# Design review: a nanobody against an HSR domain-containing protein

The binder covered a mostly helical surface on its target, an HSR domain-containing protein from Boreoeutheria. There, phenylalanine, leucine and isoleucine side chains lay among positively charged lysines and arginines, next to a short loop.

Target sequence: MFSLVQNKKISHEAFLNHFKQNKVEISNTITELFPFLESLRDCSLIMEESYNDSQEAHRNLIPVGKVVYNTLCCLEKNFGRSLLQVLFSRVHLKEYPDLIHLSKQRREKSREPA

Starting nanobody sequence: QVQLVESGGGLVQPGGSLRLSCAASGFTLDDYNMGWFRQDPGKEREFVAALLWLDDSPAYADSVKGRFTISRDNAKNTLYLQMNNPKPEDTAVYYCARSDYVFTVDYENAYDYWGQGTQVTVSS

At the start, the binder's CDR3 loop ran from target Ser103, Lys104 and Gln105 across Phe15 and Phe88 to Arg90, while CDR2 reached target Lys9 and Arg81. Each variant was compared with the template, the best design up to that point. All structures and outcomes came from computational predictions of the interface, not from measurement.

## Asp30Gly + Phe103Leu

The Asp30Gly + Phe103Leu mutations compromised predicted affinity for the target. In the template, CDR1 Asp30 formed a salt bridge with target Lys9, and CDR3 Phe103 nestled among target Phe15, His18, Leu84 and Phe88. The variant could not be placed reliably, and either the lost charge or the smaller hydrophobic side chain might have been responsible.

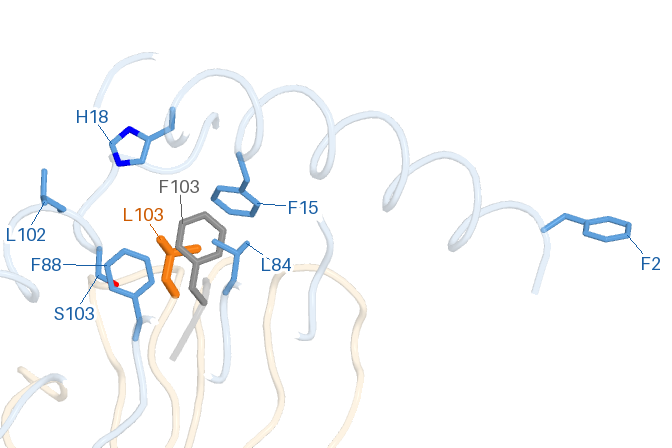
Binder Phe103Leu, with the old side chain in gray and the new in orange, among target residues in blue, including Phe15, His18, Leu84 and Phe88. These views use one predicted model apiece and draw its polar contacts as dashes; a bond that most other predictions lack is treated as absent in the text.

## Ser57Glu + Tyr101Phe

Owing to Ser57Glu + Tyr101Phe, the modelled complex weakened. CDR2 Ser57 had hydrogen-bonded to target Arg81, while CDR3 Tyr101 rested against target Ile100, Ser103 and Lys104. Glutamate could in principle pair with arginine, but no dependable pose emerged, and its effect could not be separated from removal of the tyrosine hydroxyl.

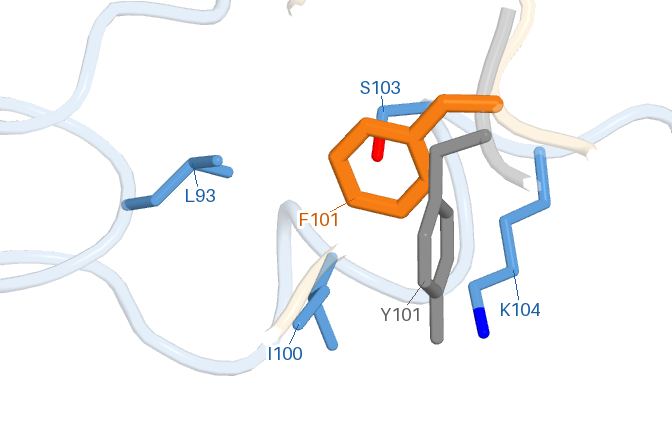
Binder Tyr101Phe beside target Leu93, Ile100, Ser103 and Lys104.

## Tyr101Asp + Phe103Gly

As a variant of the template, Tyr101Asp + Phe103Gly was predicted to be a far weaker binder. It removed the CDR3 rings that had covered target Ile100 and the patch around target Phe15 and Phe88. Aspartate and glycine offer little nonpolar surface in return, a plausible reason why the binder's placement became uncertain.

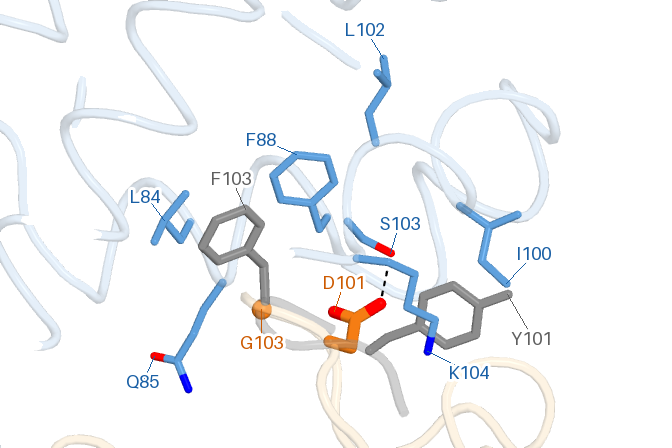
Binder Tyr101Asp + Phe103Gly near target Leu84, Phe88, Ile100 and Ser103.

## Tyr107Asp

Tyr107Asp amounted to a large downgrade to predicted binding. CDR3 Tyr107 had lain against target Arg90, Leu93 and Lys94. Although aspartate might seem suited to such basic neighbors, the variant had no trustworthy pose. The site probably rewarded a ring spread over the leucine and the hydrocarbon stems of arginine and lysine more than a short acid.

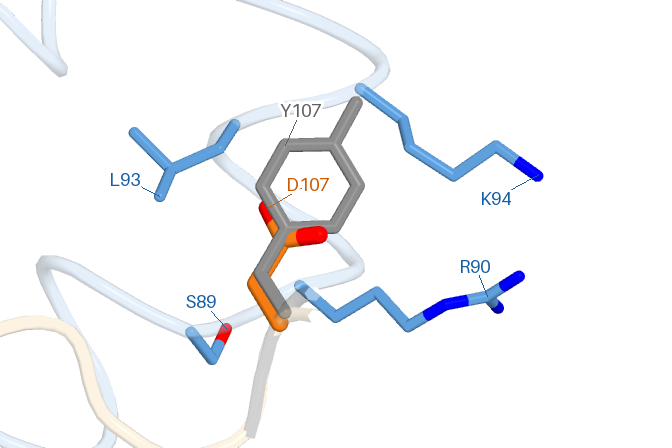
Binder Tyr107Asp, overlaid on the template's pose, with target Ser89, Arg90, Leu93 and Lys94.

## Trp53Gln + Tyr107Thr

When Trp53Gln + Tyr107Thr was introduced, the prediction was much looser binding. CDR2 Trp53 had touched target Ile10 and Gln105 and hydrogen-bonded through its backbone to target Lys9. Both it and binder Tyr107 gave way to smaller polar residues. Lost packing was a likely cause, though no reliable structure showed where it mattered more.

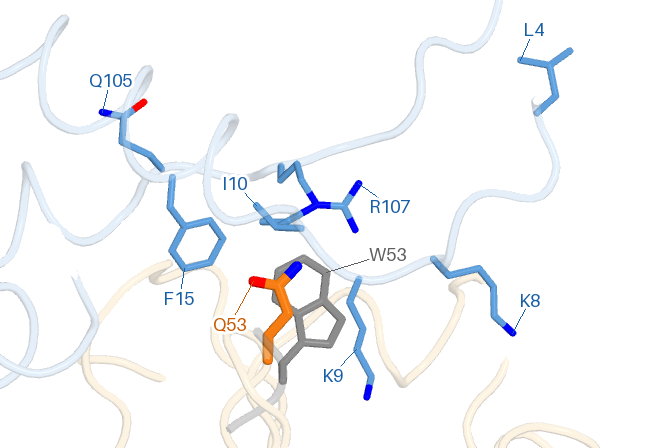
Binder Trp53Gln near target Lys9, Ile10, Phe15 and Gln105.

## Asp31Trp + Tyr101Glu

With Asp31Trp + Tyr101Glu engineered into the binder, the target was expected to find it a looser partner. CDR1 Asp31 had only grazed target Arg107. The mutations added bulk there and exchanged the ring beside target Ile100 for a charge. The pose was too uncertain to implicate either, and the starting design remained the template.

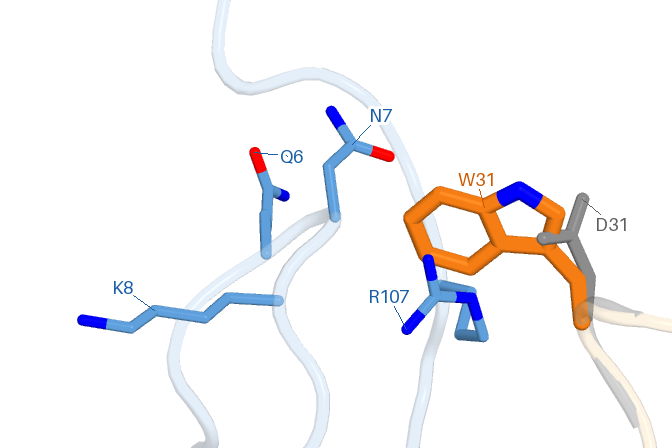
Binder Asp31Trp, overlaid on the template's pose, with target Gln6, Asn7, Lys8 and Arg107.

## Tyr101His

The Tyr101His mutation boosted predicted affinity. In CDR3, histidine preserved the tyrosine's packing against target Ile100, Ser103 and Lys104 and added a hydrogen bond to that serine. Its compact ring, with polar nitrogens built in, seemed to suit this partly polar spot.

Nearby, binder Thr104 gave up hydrogen bonding to target Ser103 and settled against target Phe88, while binder Tyr107 reached target Ile100. This variant became the template.

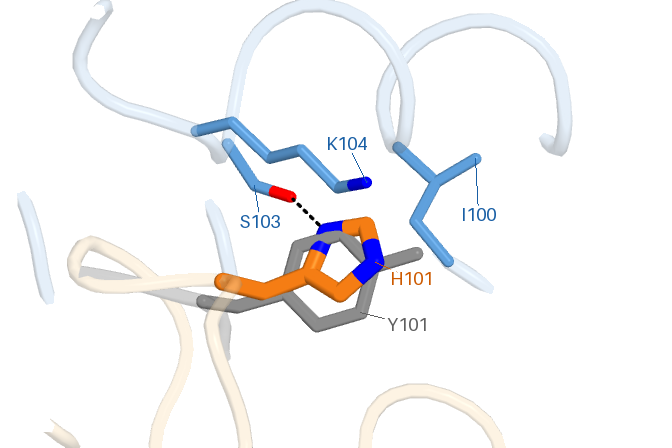
Binder Tyr101His beside target Ile100, Ser103 and Lys104.

## Leu52Asp + Val102Glu

Owing to Leu52Asp + Val102Glu, the modelled complex strengthened. In CDR2, Leu52 had leaned on target Arg81, and aspartate turned that contact into a salt bridge. In CDR3, Glu102 kept valine's backbone hydrogen bond with target Ser103 and its contact with target Gln105.

The binder shifted, moving its Leu54 from target Ile10 to Arg81 and breaking the salt bridge between framework Glu44 and target Arg90. Added negative charge may have suited this basic surface, but neither mutation was tested alone. Both were carried into the new template.

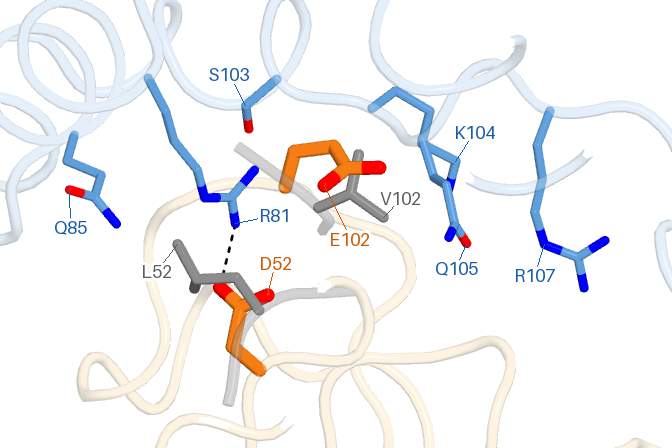
Binder Leu52Asp + Val102Glu with target Arg81, Gln85, Ser103 and Gln105.

## Tyr32Lys + Glu102Tyr

Relative to the template, Tyr32Lys + Glu102Tyr was a far weaker binder in the prediction. CDR1 Tyr32 had packed against target Gln105 and Arg107, whereas lysine merely brushed the glutamine. Binder Tyr102 kept the backbone hydrogen bond and added contact with target Phe15 and Lys104. Lost CDR1 packing or a more positive charge facing a basic surface could have outweighed those gains.

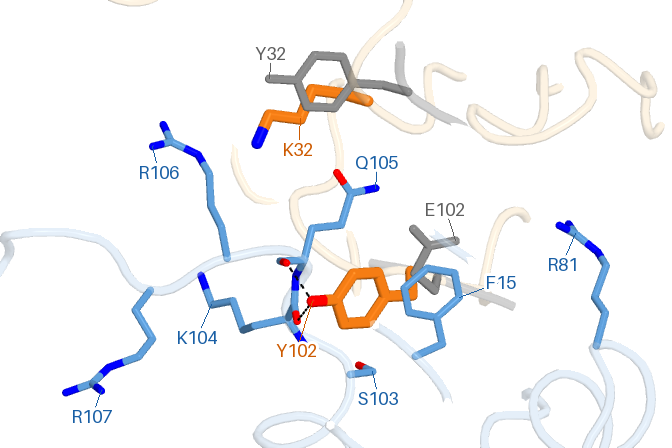
Binder Tyr32Lys + Glu102Tyr near target Phe15, Lys104, Gln105 and Arg107.

## Trp53Leu + Tyr107Trp

Trp53Leu + Tyr107Trp represented a steep downgrade to computed binding. In this template, binder Trp53 contacted target Lys8, and binder Tyr107 still lay on target Arg90, Leu93 and Lys94. One side chain shrank and the other grew, so a shape mismatch was possible at either site, but no credible pose was available to decide.

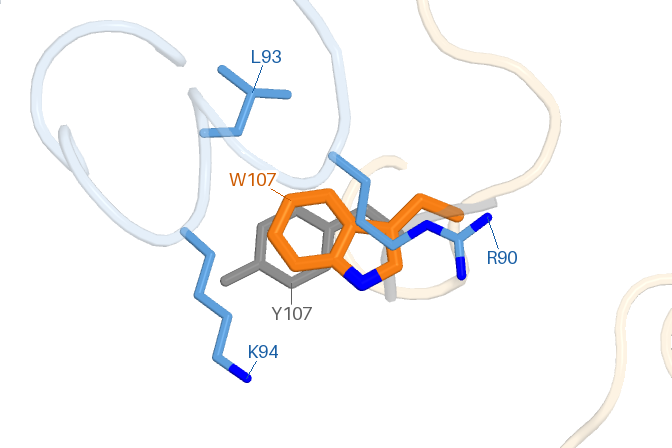
Binder Tyr107Trp beside target Arg90, Leu93 and Lys94.

## Asp100Asn

Introducing Asp100Asn gave looser predicted binding. CDR3 Asp100 had packed against target Lys104 and formed a salt bridge with it. Asparagine lost these contacts, although it retained the backbone hydrogen bond with target Gln105 and touched target Glu108. Because aspartate and asparagine are nearly the same size, charge was the likely difference in this pose.

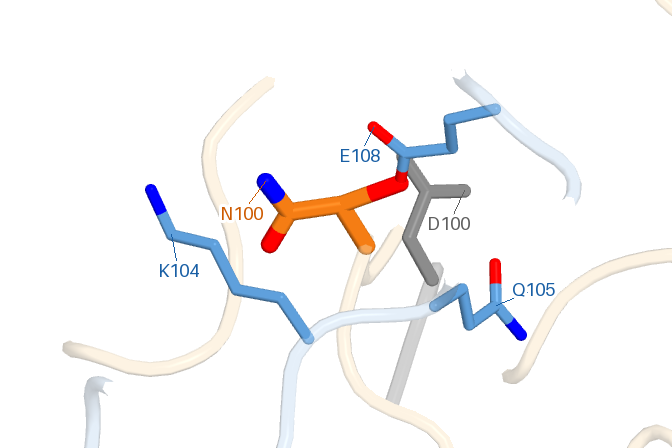
Binder Asp100Asn with target Lys104, Gln105 and Glu108.

## Phe103Leu

With Phe103Leu alone built in, the binder was modelled as a much looser partner for the target. Leucine still reached target Phe15, Leu84 and Phe88 but exchanged target Ser103 for Arg81. The pose shifted, separating binder Asp100 from target Lys104 and breaking the hydrogen bond from binder Thr104 to the backbone of target Phe88.

New salt bridges elsewhere did not compensate. The phenyl ring therefore appeared to seat CDR3 in a way that a smaller, branched side chain could not.

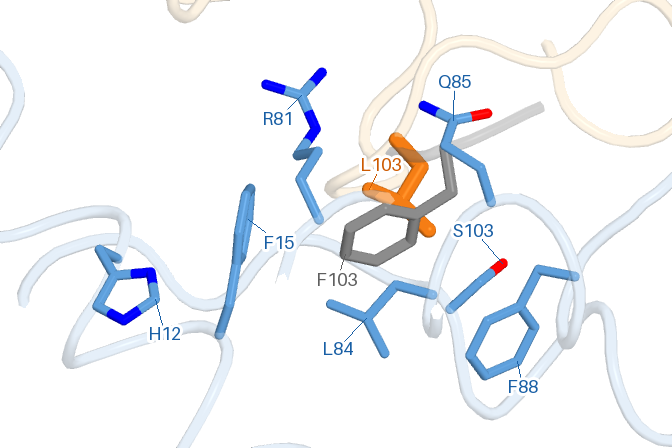
Binder Phe103Leu among target Phe15, Arg81, Leu84, Phe88 and Ser103.

## Thr28Ser + Trp53Asn

The Thr28Ser + Trp53Asn mutations reduced predicted affinity. CDR1 Thr28 had touched target Arg111, and CDR2 Trp53 had held target Lys8 through packing and a backbone hydrogen bond. Neither smaller replacement maintained contact with the target, suggesting a loss of reach at one or both positions.

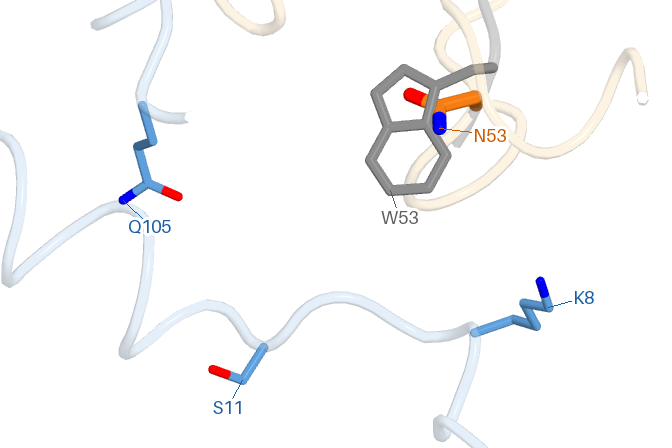
Binder Trp53Asn near target Lys8, Ser11 and Gln105.

## His101Ile + Tyr107Pro

Owing to His101Ile + Tyr107Pro, the computed complex weakened sharply. Isoleucine could not reproduce the histidine side chain's hydrogen bonds to target Ser103 and the backbone of target Ile100. Proline removed the aromatic ring beside target Leu93 and may also have distorted CDR3. These explanations stayed tentative because the variant's position was unresolved.

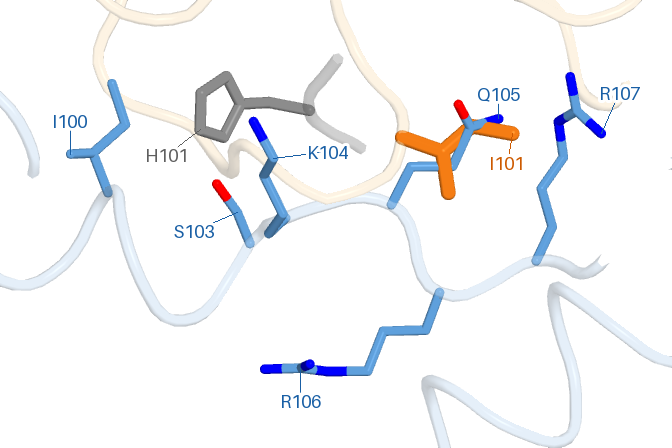
Binder His101Ile, overlaid on the template's pose, near target Ile100, Ser103 and Lys104.

## Glu102Tyr

As a single change to the template, Glu102Tyr made a far weaker predicted binder. This CDR3 tyrosine kept the contacts with target Ser103 and Gln105 and added target Phe15, while binder Asp55 gained a salt bridge with target Arg81. The contacts did not explain the decline, but the mutation was evidently costly even without Tyr32Lys.

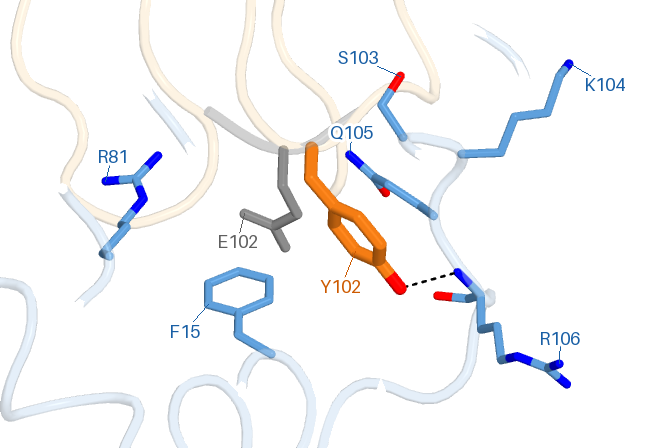
Binder Glu102Tyr near target Phe15, Arg81, Ser103 and Gln105.

## Asp31Gln + Ala110Tyr

Asp31Gln + Ala110Tyr came out as a major downgrade to expected binding. CDR1 Asp31 had hydrogen-bonded to target Ser110 and, through its backbone, to target Gln105, whereas glutamine only skimmed the serine.

CDR3 Ala110 had scarcely reached target Ile100. Tyrosine there covered target Phe88, Leu93 and Ile100, while binder Thr104 lost contact with target Leu93. Either the lost CDR1 bonds or crowding within CDR3 might have offset the added packing.

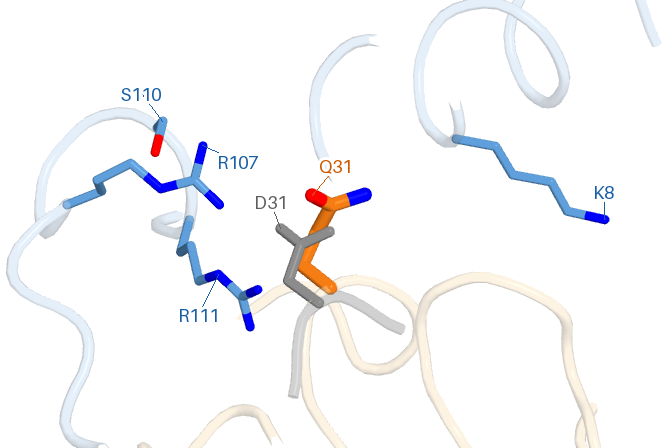
Binder Asp31Gln with target Lys8, Arg107, Ser110 and Arg111.

## Asp31Glu + Asp52Trp

When Asp31Glu + Asp52Trp was introduced, predicted binding tightened. CDR1 Glu31 lost aspartate's hydrogen bonds and made no lasting target contact. CDR2 Trp52 replaced the salt bridge to target Arg81 with packing across target Arg81, Leu84 and Gln85.

As the pose shifted, binder Asp55 paired with target Arg81, binder Glu44 rejoined target Arg90, and binder Trp53 met target Phe15. Binder Asp100 lost its salt bridge to target Lys104. Broader CDR2 packing with the arginine still paired plausibly explained the gain, though neither mutation was isolated. Both entered the template.

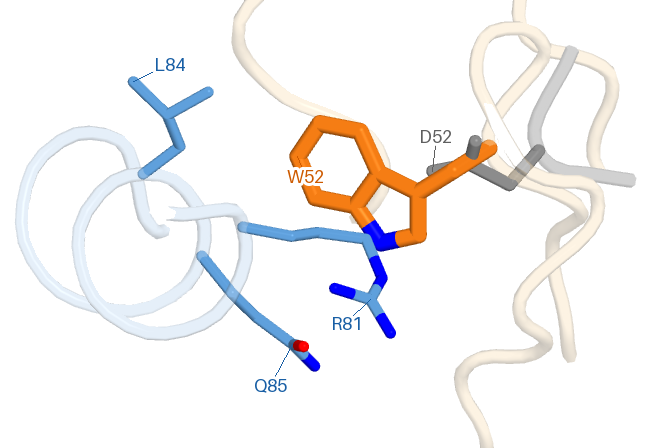
Binder Asp52Trp beside target Arg81, Leu84 and Gln85.

## Leu54Tyr + Ala59Gly

With Leu54Tyr + Ala59Gly engineered into CDR2, the target was predicted to find the binder an essentially unchanged partner. Binder Leu54 had contacted target Lys8, Ser11, His12 and Phe15. Tyrosine kept target Ser11 and Phe15 and hydrogen-bonded to target Arg81, while glycine gave up alanine's faint contact with target Gln85. Gains and losses may have balanced, and the template was retained.

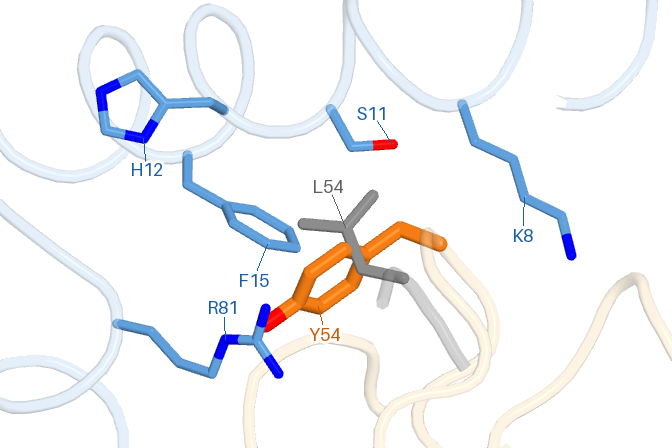
Binder Leu54Tyr among target Lys8, Ser11, His12, Phe15 and Arg81.

## Final design: Asp31Glu + Leu52Trp + Tyr101His + Val102Glu

The best design was predicted to bind far better than the starting nanobody, and its interface was modelled with confidence.

Final sequence: QVQLVESGGGLVQPGGSLRLSCAASGFTLDEYNMGWFRQDPGKEREFVAALWWLDDSPAYADSVKGRFTISRDNAKNTLYLQMNNPKPEDTAVYYCARSDHEFTVDYENAYDYWGQGTQVTVSS

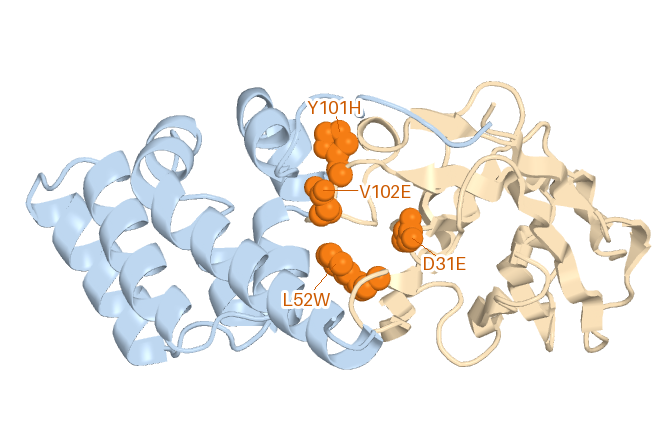
The whole final complex, with the target in pale blue, the binder in pale orange and side chains that differ from the start as orange spheres.

## What this target wants from a binder

The predictions favored a binder anchored by rings in CDR3: Phe103 against target Phe15, Leu84 and Phe88, Tyr107 across target Arg90, Leu93 and Lys94, and a hydrogen-bonding His101 beside target Ser103. Single mutations supported each choice.

Around that core, they favored large hydrophobic residues at binder positions 52 to 54 and glutamate at 102, although much of this evidence came from paired mutations. Acidic side chains met the basic rim, with binder Asp55 at target Arg81 and binder Glu44 and Glu108 at target Arg90. Aspartate was preferred to asparagine at binder position 100, even though its salt bridge was absent from the final pose.

The clearest binder mutations to avoid were Phe103Leu, Tyr107Asp and Glu102Tyr, and every pair that replaced Trp53 also fared worse. Extra contacts alone were a poor guide: the predictions favored charge pairing that accompanied the aromatic packing of CDR3 and left it in place.